One phenylalanine gives this site its character. It stands on a helix with its ring open to a partner, a greasy landmark in a neighborhood that also holds lysines, arginines and aspartate. The target is a DUF4375 domain-containing protein from Paenibacillaceae, and the binder is a minibinder of 64 residues built from helices. Every structure and every outcome below is computed, not measured, so all that is said about binding is prediction.

Target sequence: MLQNRPLVTLEEMVTESELFQSVYPDLIGEMERIENARGKLNDFQLMLAVAHAKNGLGVLSYERRQIINAIFDSFINLYRKNGRMSAERWAKETFGCYIESELEDVSDVVVRIEELHHLIHDRETELLQMYRELYMLENYTQKDEPAPAVDSPSGEPNASNDGGRS
Starting binder sequence: SDEKVRLLYRLWDRTPDVFTHAAVTVDRLGLPEDEATAVLRRTVELVDQGRPDEAQRYLAEVAQ

A model of the two together, with the target as the first chain:
Amino acid sequence: MLQNRPLVTLEEMVTESELFQSVYPDLIGEMERIENARGKLNDFQLMLAVAHAKNGLGVLSYERRQIINAIFDSFINLYRKNGRMSAERWAKETFGCYIESELEDVSDVVVRIEELHHLIHDRETELLQMYRELYMLENYTQKDEPAPAVDSPSGEPNASNDGGRS
Amino acid sequence: SDEKVRLLYRLWDRTPDVFTHAAVTVDRLGLPEDEATAVLRRTVELVDQGRPDEAQRYLAEVAQ
Repeated sequence: MLQNRPLVTLEEMVTESELFQSVYPDLIGEMERIENARGKLNDFQLMLAVAHAKNGLGVLSYERRQIINAIFDSFINLYRKNGRMSAERWAKETFGCYIESELEDVSDVVVRIEELHHLIHDRETELLQMYRELYMLENYTQKDEPAPAVDSPSGEPNASNDGGRS
Repeated sequence: SDEKVRLLYRLWDRTPDVFTHAAVTVDRLGLPEDEATAVLRRTVELVDQGRPDEAQRYLAEVAQ
């Protein structure tokens, strides 16, 4: 049994997105082929659409099978509980799963790219501010140690307030 | 029917590869409800016995 990981690398996130993105048009196509008029698929029909999309992936490693099965499980649950639009929005926002009709207007794609650049910049700034606060608080909790940080080597038995030369 | 859904969800939970094969097989053959249910029931039975490779062979035989 694989252990849970506390962190996901960018490479792992891209790999998961590429895997789901590769089958997402087939999943949407199978759902539309099966869907009767504009109705919600019943549970059997949804499972058939998932099976056909999954069948198109071919042979996957154990790790990739676990990833895609977890993604499909989430999609199925969202579809059943909140409807198709909620499941599709989740796929788009979480994995970048778009269909070609959504990407046909290049100006909308360019606007979204610019928006993402700004969002990324904002998050980087927030991260730096959190690191600054963390370091300040960590240094505060070490204030009672006899070895102050900058002007004195660690291991001094008593901190000197005269060491605050910089 | 509810039974077909229950059987598919059980396969999905236990052995997603057998689930995929079973669902595609039943759909491609266009089996009537009773026959589809019987195929799924037998598939689940083999999986529950710890015989997923035999379930795959059974499904291949059903598809001819």

The phenylalanine is the target's Phe44. In the starting model, three residues of the binder's helix 1 cover it: Lys4, Val5 and Leu8. Further along that helix, the binder's Tyr9 rests on the target's Met47, and Trp12 reaches a pocket formed by Met47, Lys54, Asn69, Phe72, Asp73 and Ile76, with a hydrogen bond to Asp73. Helix 2 supplies the rest. Its Pro16 meets the target's Asn69, Asp17 makes a salt bridge with Lys54 and Arg65, Phe19 sits on Met47 and Ala51, Thr20 hydrogen-bonds to Lys54 and also touches Asn55, Val24 lies on Ala51, His52 and Asn55, and Asp27 contacts Leu48 and hydrogen-bonds to His52. This design is the first reference. At each step, try to guess the outcome before reading on.

The first step combines p.Tyr9Phe on helix 1 with p.Asp17Glu on helix 2. Tyr9 touches the target's Met47, while Asp17 pairs with the target's Lys54 and Arg65. The first mutation removes a hydroxyl; the second keeps the charge but lengthens the side chain. Computed binding goes down sharply, and the reference stays. The model offers no placement it trusts, so new contacts cannot be read, and the pair leaves open which mutation does the harm.

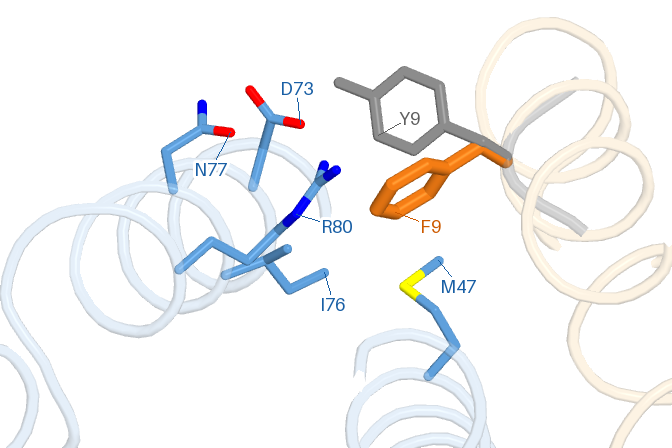
p.Tyr9Phe laid onto the earlier design's pose, with the old side chain gray, the new one orange, and the target's Met47, Asp73, Ile76, Asn77 and Arg80 blue. Dashes in these pictures mark polar contacts in a single prediction; the text counts only contacts that most of the models share.

The next step joins p.Lys4Pro, near the start of helix 1, to p.Asp17Glu. Lys4 lies against the target's Phe44, and Asp17 holds its salt bridge with Lys54 and Arg65. Here computed binding goes down, plainly but not drastically, and the reference is kept. Pro4 still meets Phe44, but Glu17 has no lasting partner and the whole pose moves. Trp12 loses its hydrogen bond to the target's Asp73, Pro16 leaves Asn69, Val24 leaves Ala51, and the binder's Asp27 ends up near the target's Glu30. The lost polar contacts and this pairing of like charges probably contribute, though the two mutations cannot be separated.

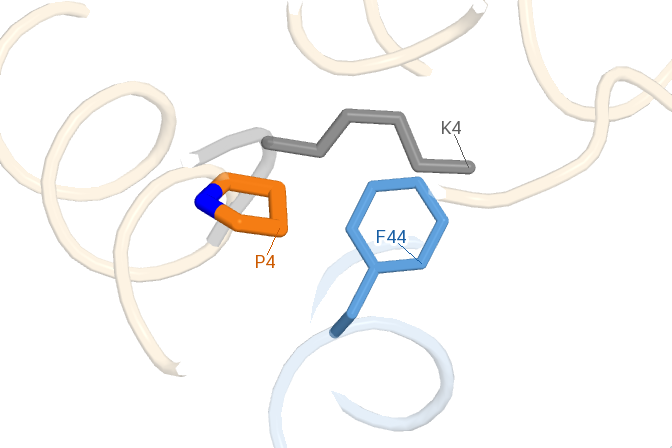
p.Lys4Pro beside the target's Phe44.

Now p.Tyr9Phe returns with a different companion, p.Ala60Glu. Tyr9 again starts on the target's Met47; Ala60, on helix 4, has no steady contact with the target. Down goes computed binding, by a large margin, and the reference does not change. Once more there is no trustworthy placement to inspect. The starting contacts do not explain the size of the drop, and neither mutation can be blamed alone.

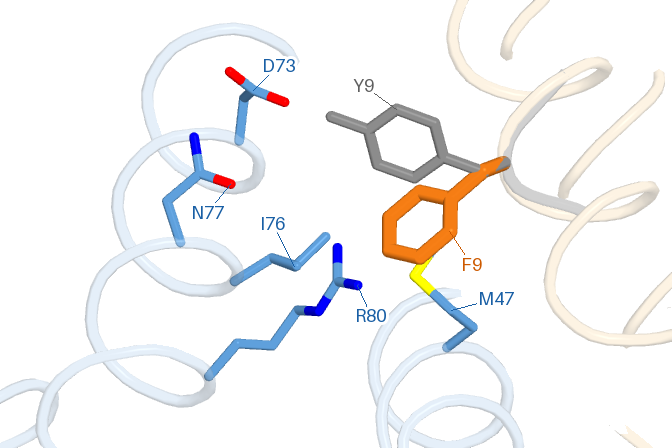
p.Tyr9Phe laid onto the earlier design's pose, near the target's Met47, Asp73, Ile76, Asn77 and Arg80.

Attention moves to helix 2 with p.Phe19Tyr and p.Val24Thr. Phe19 presses on the target's Met47 and Ala51, and Val24 covers Ala51, His52 and Asn55. Both mutations add a hydroxyl to a nonpolar side chain. The result is a large fall in computed binding, so the reference stands. The model gives no dependable pose. A likely reason is that polar groups are costly against nonpolar neighbors such as Met47 and Ala51, but the share owed to each mutation is unknown.

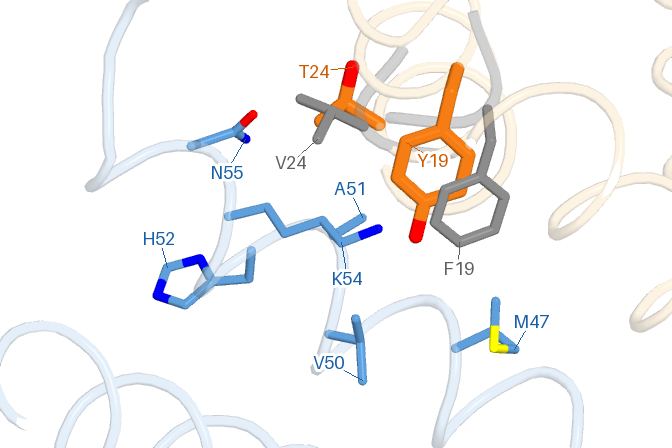
p.Phe19Tyr and p.Val24Thr near the target's Met47, Val50, Ala51, His52, Lys54 and Asn55.

The following step pairs p.Tyr9Glu with p.Phe19Tyr. Both old residues touch the target's Met47, Tyr9 from helix 1 and Phe19 from helix 2, where it also reaches Ala51. Computed binding drops steeply, and the reference remains as it was. Again the placement is too uncertain to list contacts. Glutamate puts a negative charge where an aromatic ring met a nonpolar methionine, which may be part of the trouble, though p.Phe19Tyr is present as well.

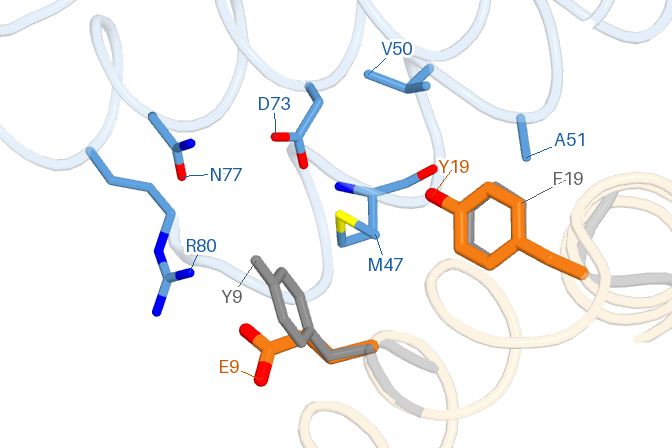
p.Tyr9Glu and p.Phe19Tyr laid onto the earlier design's pose, near the target's Met47, Val50, Ala51, Asp73, Asn77 and Arg80.

A single mutation follows: p.Arg10Val, on helix 1. Arg10 makes no steady contact with the target, and the change swaps a long, charged side chain for a short, greasy one. Computed binding goes down, a clear loss though not among the largest, and the reference is retained. Where Val10 ends up is not confidently modelled. Since Arg10 has no target contact to lose, the interface does not explain this result.

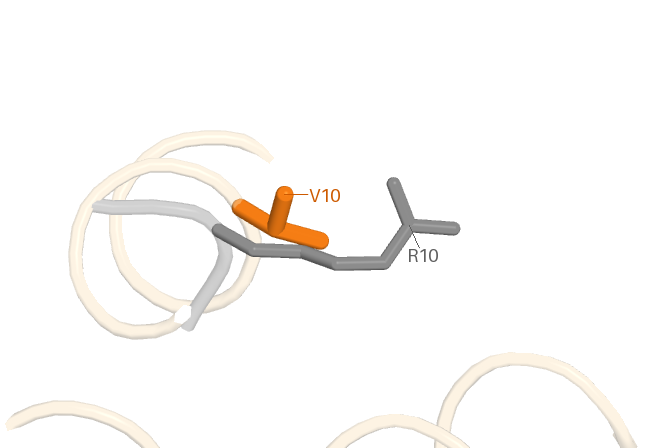
p.Arg10Val, with no target residue close enough to be drawn.

The next mutation also stands alone and also lies off the main interface: p.Ala36Thr, on helix 3. Ala36 has no steady target contact. Threonine is slightly larger and carries a hydroxyl. Computed binding goes up by a large margin, so p.Ala36Thr is carried forward and the design bearing it becomes the reference. Thr36 itself only grazes the target's Phe44, while the binder's Leu8 now reaches Met47 as well as Phe44. That extra nonpolar contact may help, but these small changes hardly account for so large a gain.

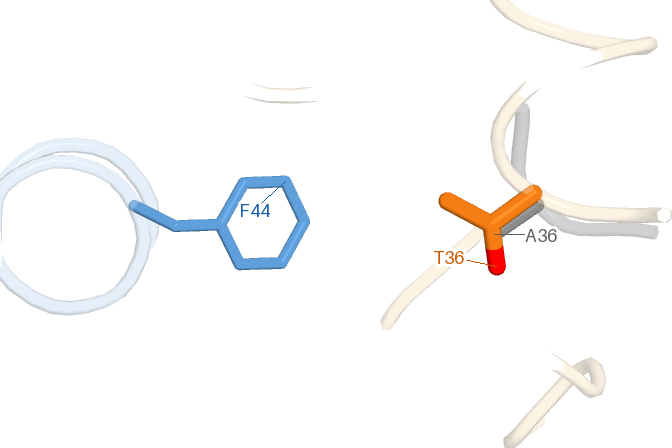
p.Ala36Thr near the target's Phe44.

On this new reference, p.Val5Thr and p.Tyr9Phe are made together on helix 1. Val5 now touches the target's Phe44, and Tyr9 touches Asp43, Met47, Ile76 and Arg80. One mutation adds a hydroxyl and the other removes one. Computed binding goes up again, plainly, and both mutations join p.Ala36Thr in the reference. Thr5 meets Asp43 as well as Phe44; Phe9 keeps Asp43, Met47 and Arg80 but gives up Ile76; and Phe19 gains Val50. A polar threonine beside a charged aspartate is a plausible benefit, yet the pair does not show which mutation matters. Nor does it clear p.Tyr9Phe in general, because the same change sat in two failing pairs before p.Ala36Thr was present.

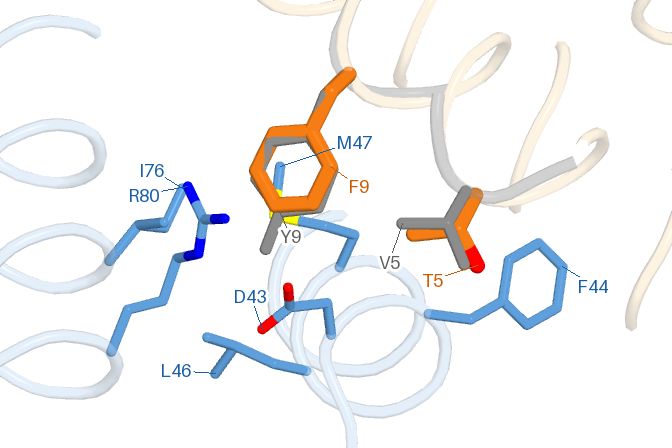
p.Val5Thr and p.Tyr9Phe near the target's Asp43, Phe44, Leu46, Met47, Ile76 and Arg80.

Position 9 is then tested alone with p.Phe9Arg. In the reference, Phe9 lies against the target's Asp43, Met47 and Arg80, so arginine would meet one acid, one greasy residue and one base. Computed binding goes down, and Phe9 stays in the reference. Arg9 still touches Met47 but sits close to Arg80, and Thr20 loses its contact with Lys54. Repulsion between the two positive charges is the likeliest reason.

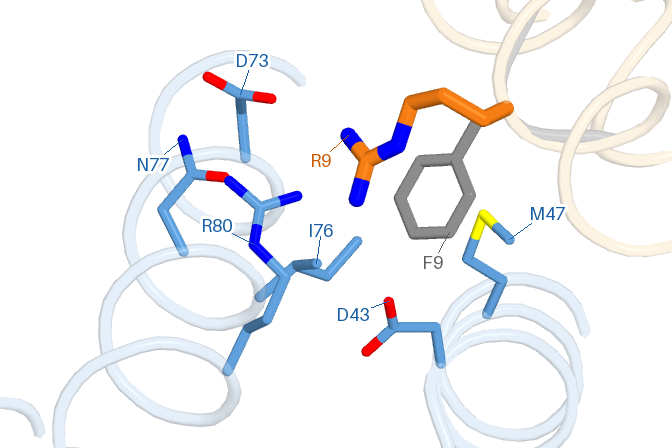
p.Phe9Arg near the target's Asp43, Met47, Asp73, Ile76, Asn77 and Arg80.

Two larger rings come next, p.Leu8Tyr on helix 1 and p.Val24Phe on helix 2. Leu8 covers the target's Phe44 and Met47, and Val24 covers Ala51, His52 and Asn55. More aromatic surface might sound attractive, but computed binding falls far below the reference, which is unchanged. No reliable pose emerges. Extra bulk at positions already in contact may not fit, though the step cannot say which ring is the problem.

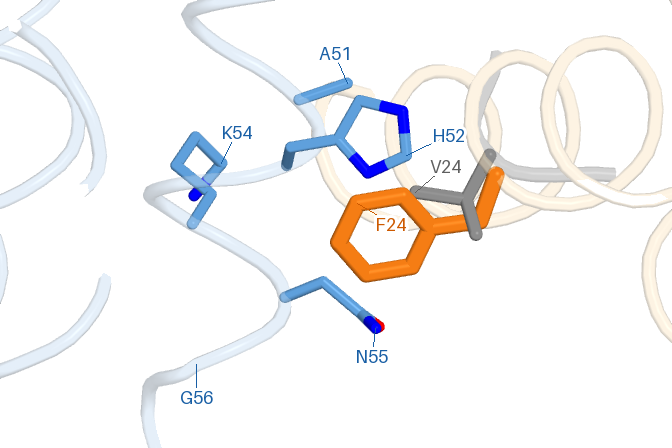
p.Val24Phe laid onto the earlier design's pose, near the target's Ala51, His52, Lys54, Asn55 and Gly56.

In the next step p.Pro16Gly and p.Arg28Glu both alter helix 2. Pro16 contacts the target's Arg5 and Asn69, and Arg28 just brushes Asn55. Computed binding goes down heavily, leaving the reference in place. Neither Gly16 nor Glu28 makes a steady contact, the pose shifts, Phe19 loses Val50, and Thr20 loses Lys54. Glycine has no side chain with which to replace the proline's contacts, a probable part of the loss, but the charge reversal at position 28 happens alongside it.

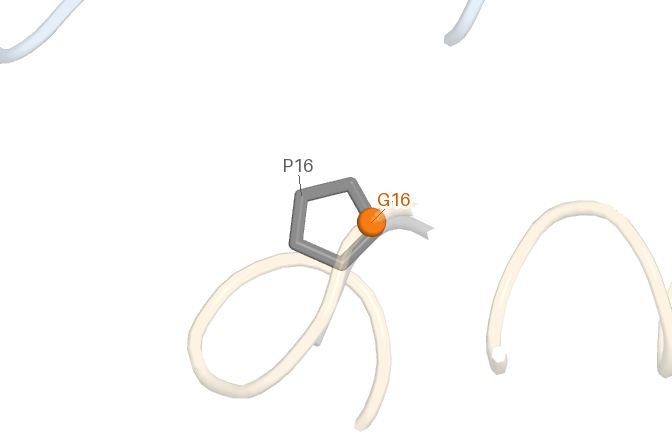
p.Pro16Gly with the old binder laid onto the new pose, and no target residue close enough to be drawn.

Phe19 now changes by itself, to valine: p.Phe19Val. On helix 2 the phenylalanine spans the target's Met47, Val50 and Ala51. Valine is also nonpolar, but much smaller. Computed binding goes down by a wide margin, and Phe19 is kept. The model cannot settle on a pose for the variant. Valine probably leaves part of this nonpolar patch uncovered.

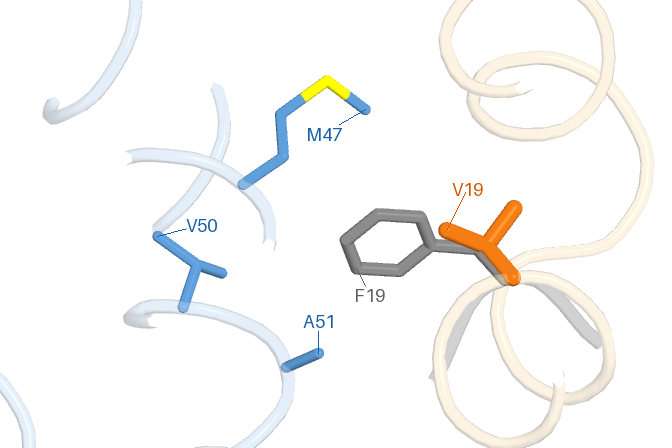
p.Phe19Val near the target's Met47, Val50 and Ala51.

A gentler pair follows, p.Asp13Glu at the end of helix 1 and p.Pro52Ser on helix 4. Asp13 only skims the target's Arg5, and Pro52 has no steady target contact. This time computed binding stays level, and with no gain to carry forward the reference remains. Glu13 has no lasting contact, nor does Ser52, while Phe9 picks up Ile76. Keeping the negative charge at position 13 may be why so little changes.

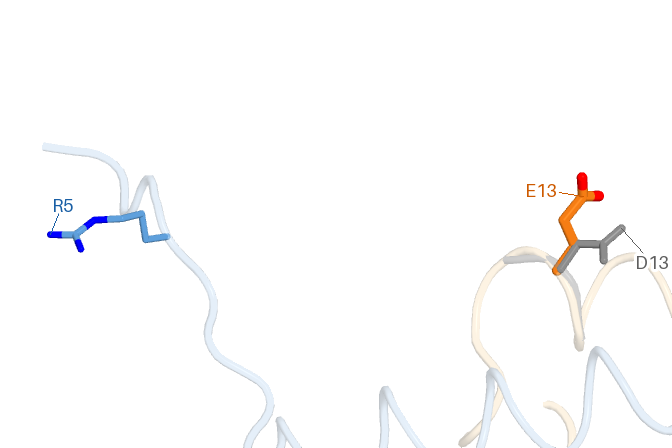
p.Asp13Glu near the target's Arg5.

Then comes p.Phe19Leu, again a lone mutation at the residue facing the target's Met47, Val50 and Ala51. Leucine is greasy and larger than valine, but it has no aromatic ring. Is that close enough? Computed binding goes down just as severely in kind, a large loss, and Phe19 remains in the reference. No confident contacts can be given for Leu19. The likely inference is that this patch needs the size or flat ring of phenylalanine, not merely a nonpolar side chain.

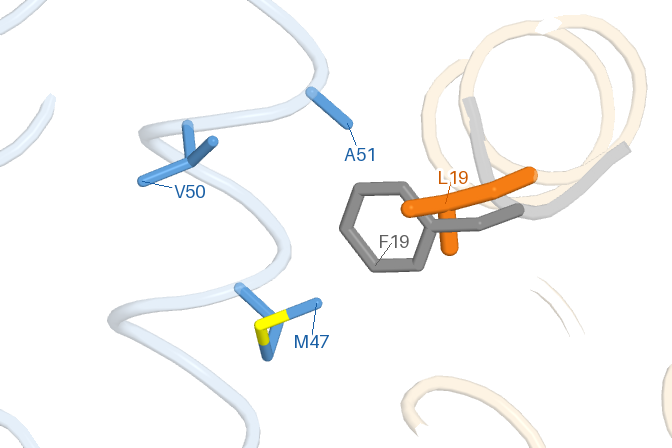
p.Phe19Leu near the target's Met47, Val50 and Ala51.

The next step makes p.Asp13Leu on helix 1 and p.Ala23His on helix 2. Asp13 lightly touches the target's Arg5; Ala23 lightly touches Leu48 and Ala51. Computed binding takes a large fall, and neither mutation is kept. The new placement is not trustworthy. Leucine gives up the negative charge near Arg5, a reasonable suspect, but the bulkier, more polar histidine arrives in the same step.

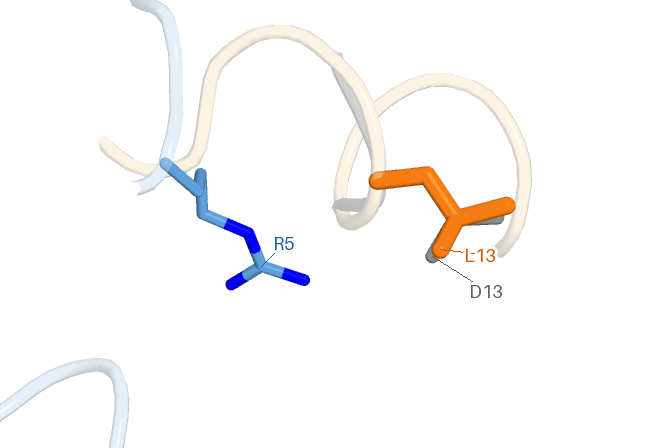
p.Asp13Leu laid onto the earlier design's pose, near the target's Arg5.

Position 4 comes back in p.Lys4Thr, paired with p.Gly50Tyr in the loop between helices 3 and 4. Lys4 lies on the target's Phe44, and Gly50 has no steady target contact. Computed binding is essentially unchanged, so the reference holds. Thr4 still covers Phe44 and Tyr50 finds the target's Met1, but Phe19 lets go of Val50. The new contact and the lost one may roughly offset each other.

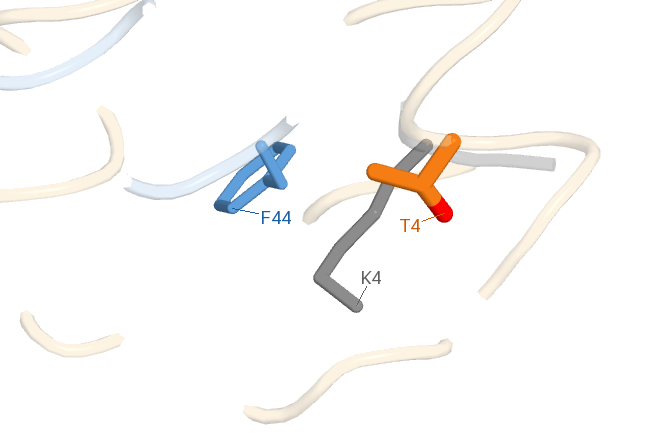
p.Lys4Thr beside the target's Phe44.

The neighboring loop residue is changed in p.Arg51Lys. Arg51 has no steady contact with the target, and lysine preserves its positive charge. Even so, computed binding goes down by a large amount, and Arg51 stays. Lys51 has no steady contact either, but the pose shifts and Phe19 loses Val50. That lost contact fits the direction of the change; why so mild a mutation should move the pose is not explained by the contacts.

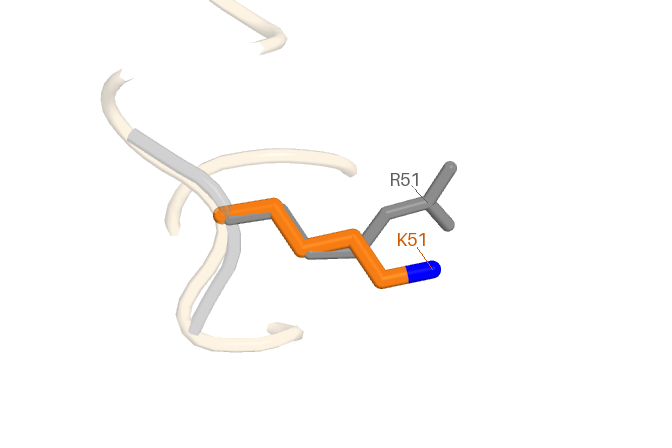
p.Arg51Lys with the old binder laid onto the new pose, and no target residue close enough to be drawn.

The best design overall is therefore the reference carrying p.Val5Thr, p.Tyr9Phe and p.Ala36Thr, with computed binding far above the start and a confidently predicted interface.

Best binder sequence: SDEKTRLLFRLWDRTPDVFTHAAVTVDRLGLPEDETTAVLRRTVELVDQGRPDEAQRYLAEVAQ

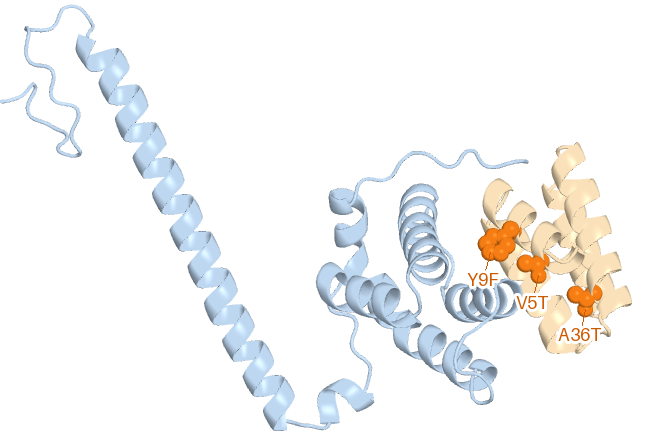
The whole final complex, with the target pale blue, the binder pale orange, and the side chains that differ from the start shown as orange spheres.

What, then, does this target want from a binder? The predictions favor two neighboring helices that cover its greasy surface while meeting the charges around it. The firmest lesson is at binder position 19, which faces the target's Met47, Val50 and Ala51. Phenylalanine is favored there: valine and leucine each fail alone, and tyrosine fails in both pairs that contain it. At position 9, beside Asp43, Met47 and Arg80, an aromatic, uncharged side chain is favored. Arginine is worse on its own, and glutamate fails in company. Phenylalanine belongs to the best design, but its record depends on its partners and background.

Around the target's Phe44, Leu8 supplies nonpolar contact and Thr5 a small polar side chain that also meets Asp43. Position 4 looks more forgiving, since threonine keeps the contact at no apparent cost in its pair. On helix 2, the predictions give reason to keep Pro16 against Arg5 and Asn69, a compact Val24 against Ala51, His52 and Asn55, and Asp17 as the acid facing Arg65, although the alternatives at all three were tested only in pairs. A negative charge at position 13 near Arg5 also seems prudent, with the same reservation. Trp12 and Asp27 keep their hydrogen bonds to Asp73 and His52 in the best design, but neither was varied, so their importance is inferred from contacts alone.

What to avoid is a positive charge near Arg80, and lost size or added polarity at position 19. Residues away from the interface deserve care too: p.Ala36Thr helps greatly in the predictions, while p.Arg10Val and p.Arg51Lys hurt, and direct contacts explain none of the three well.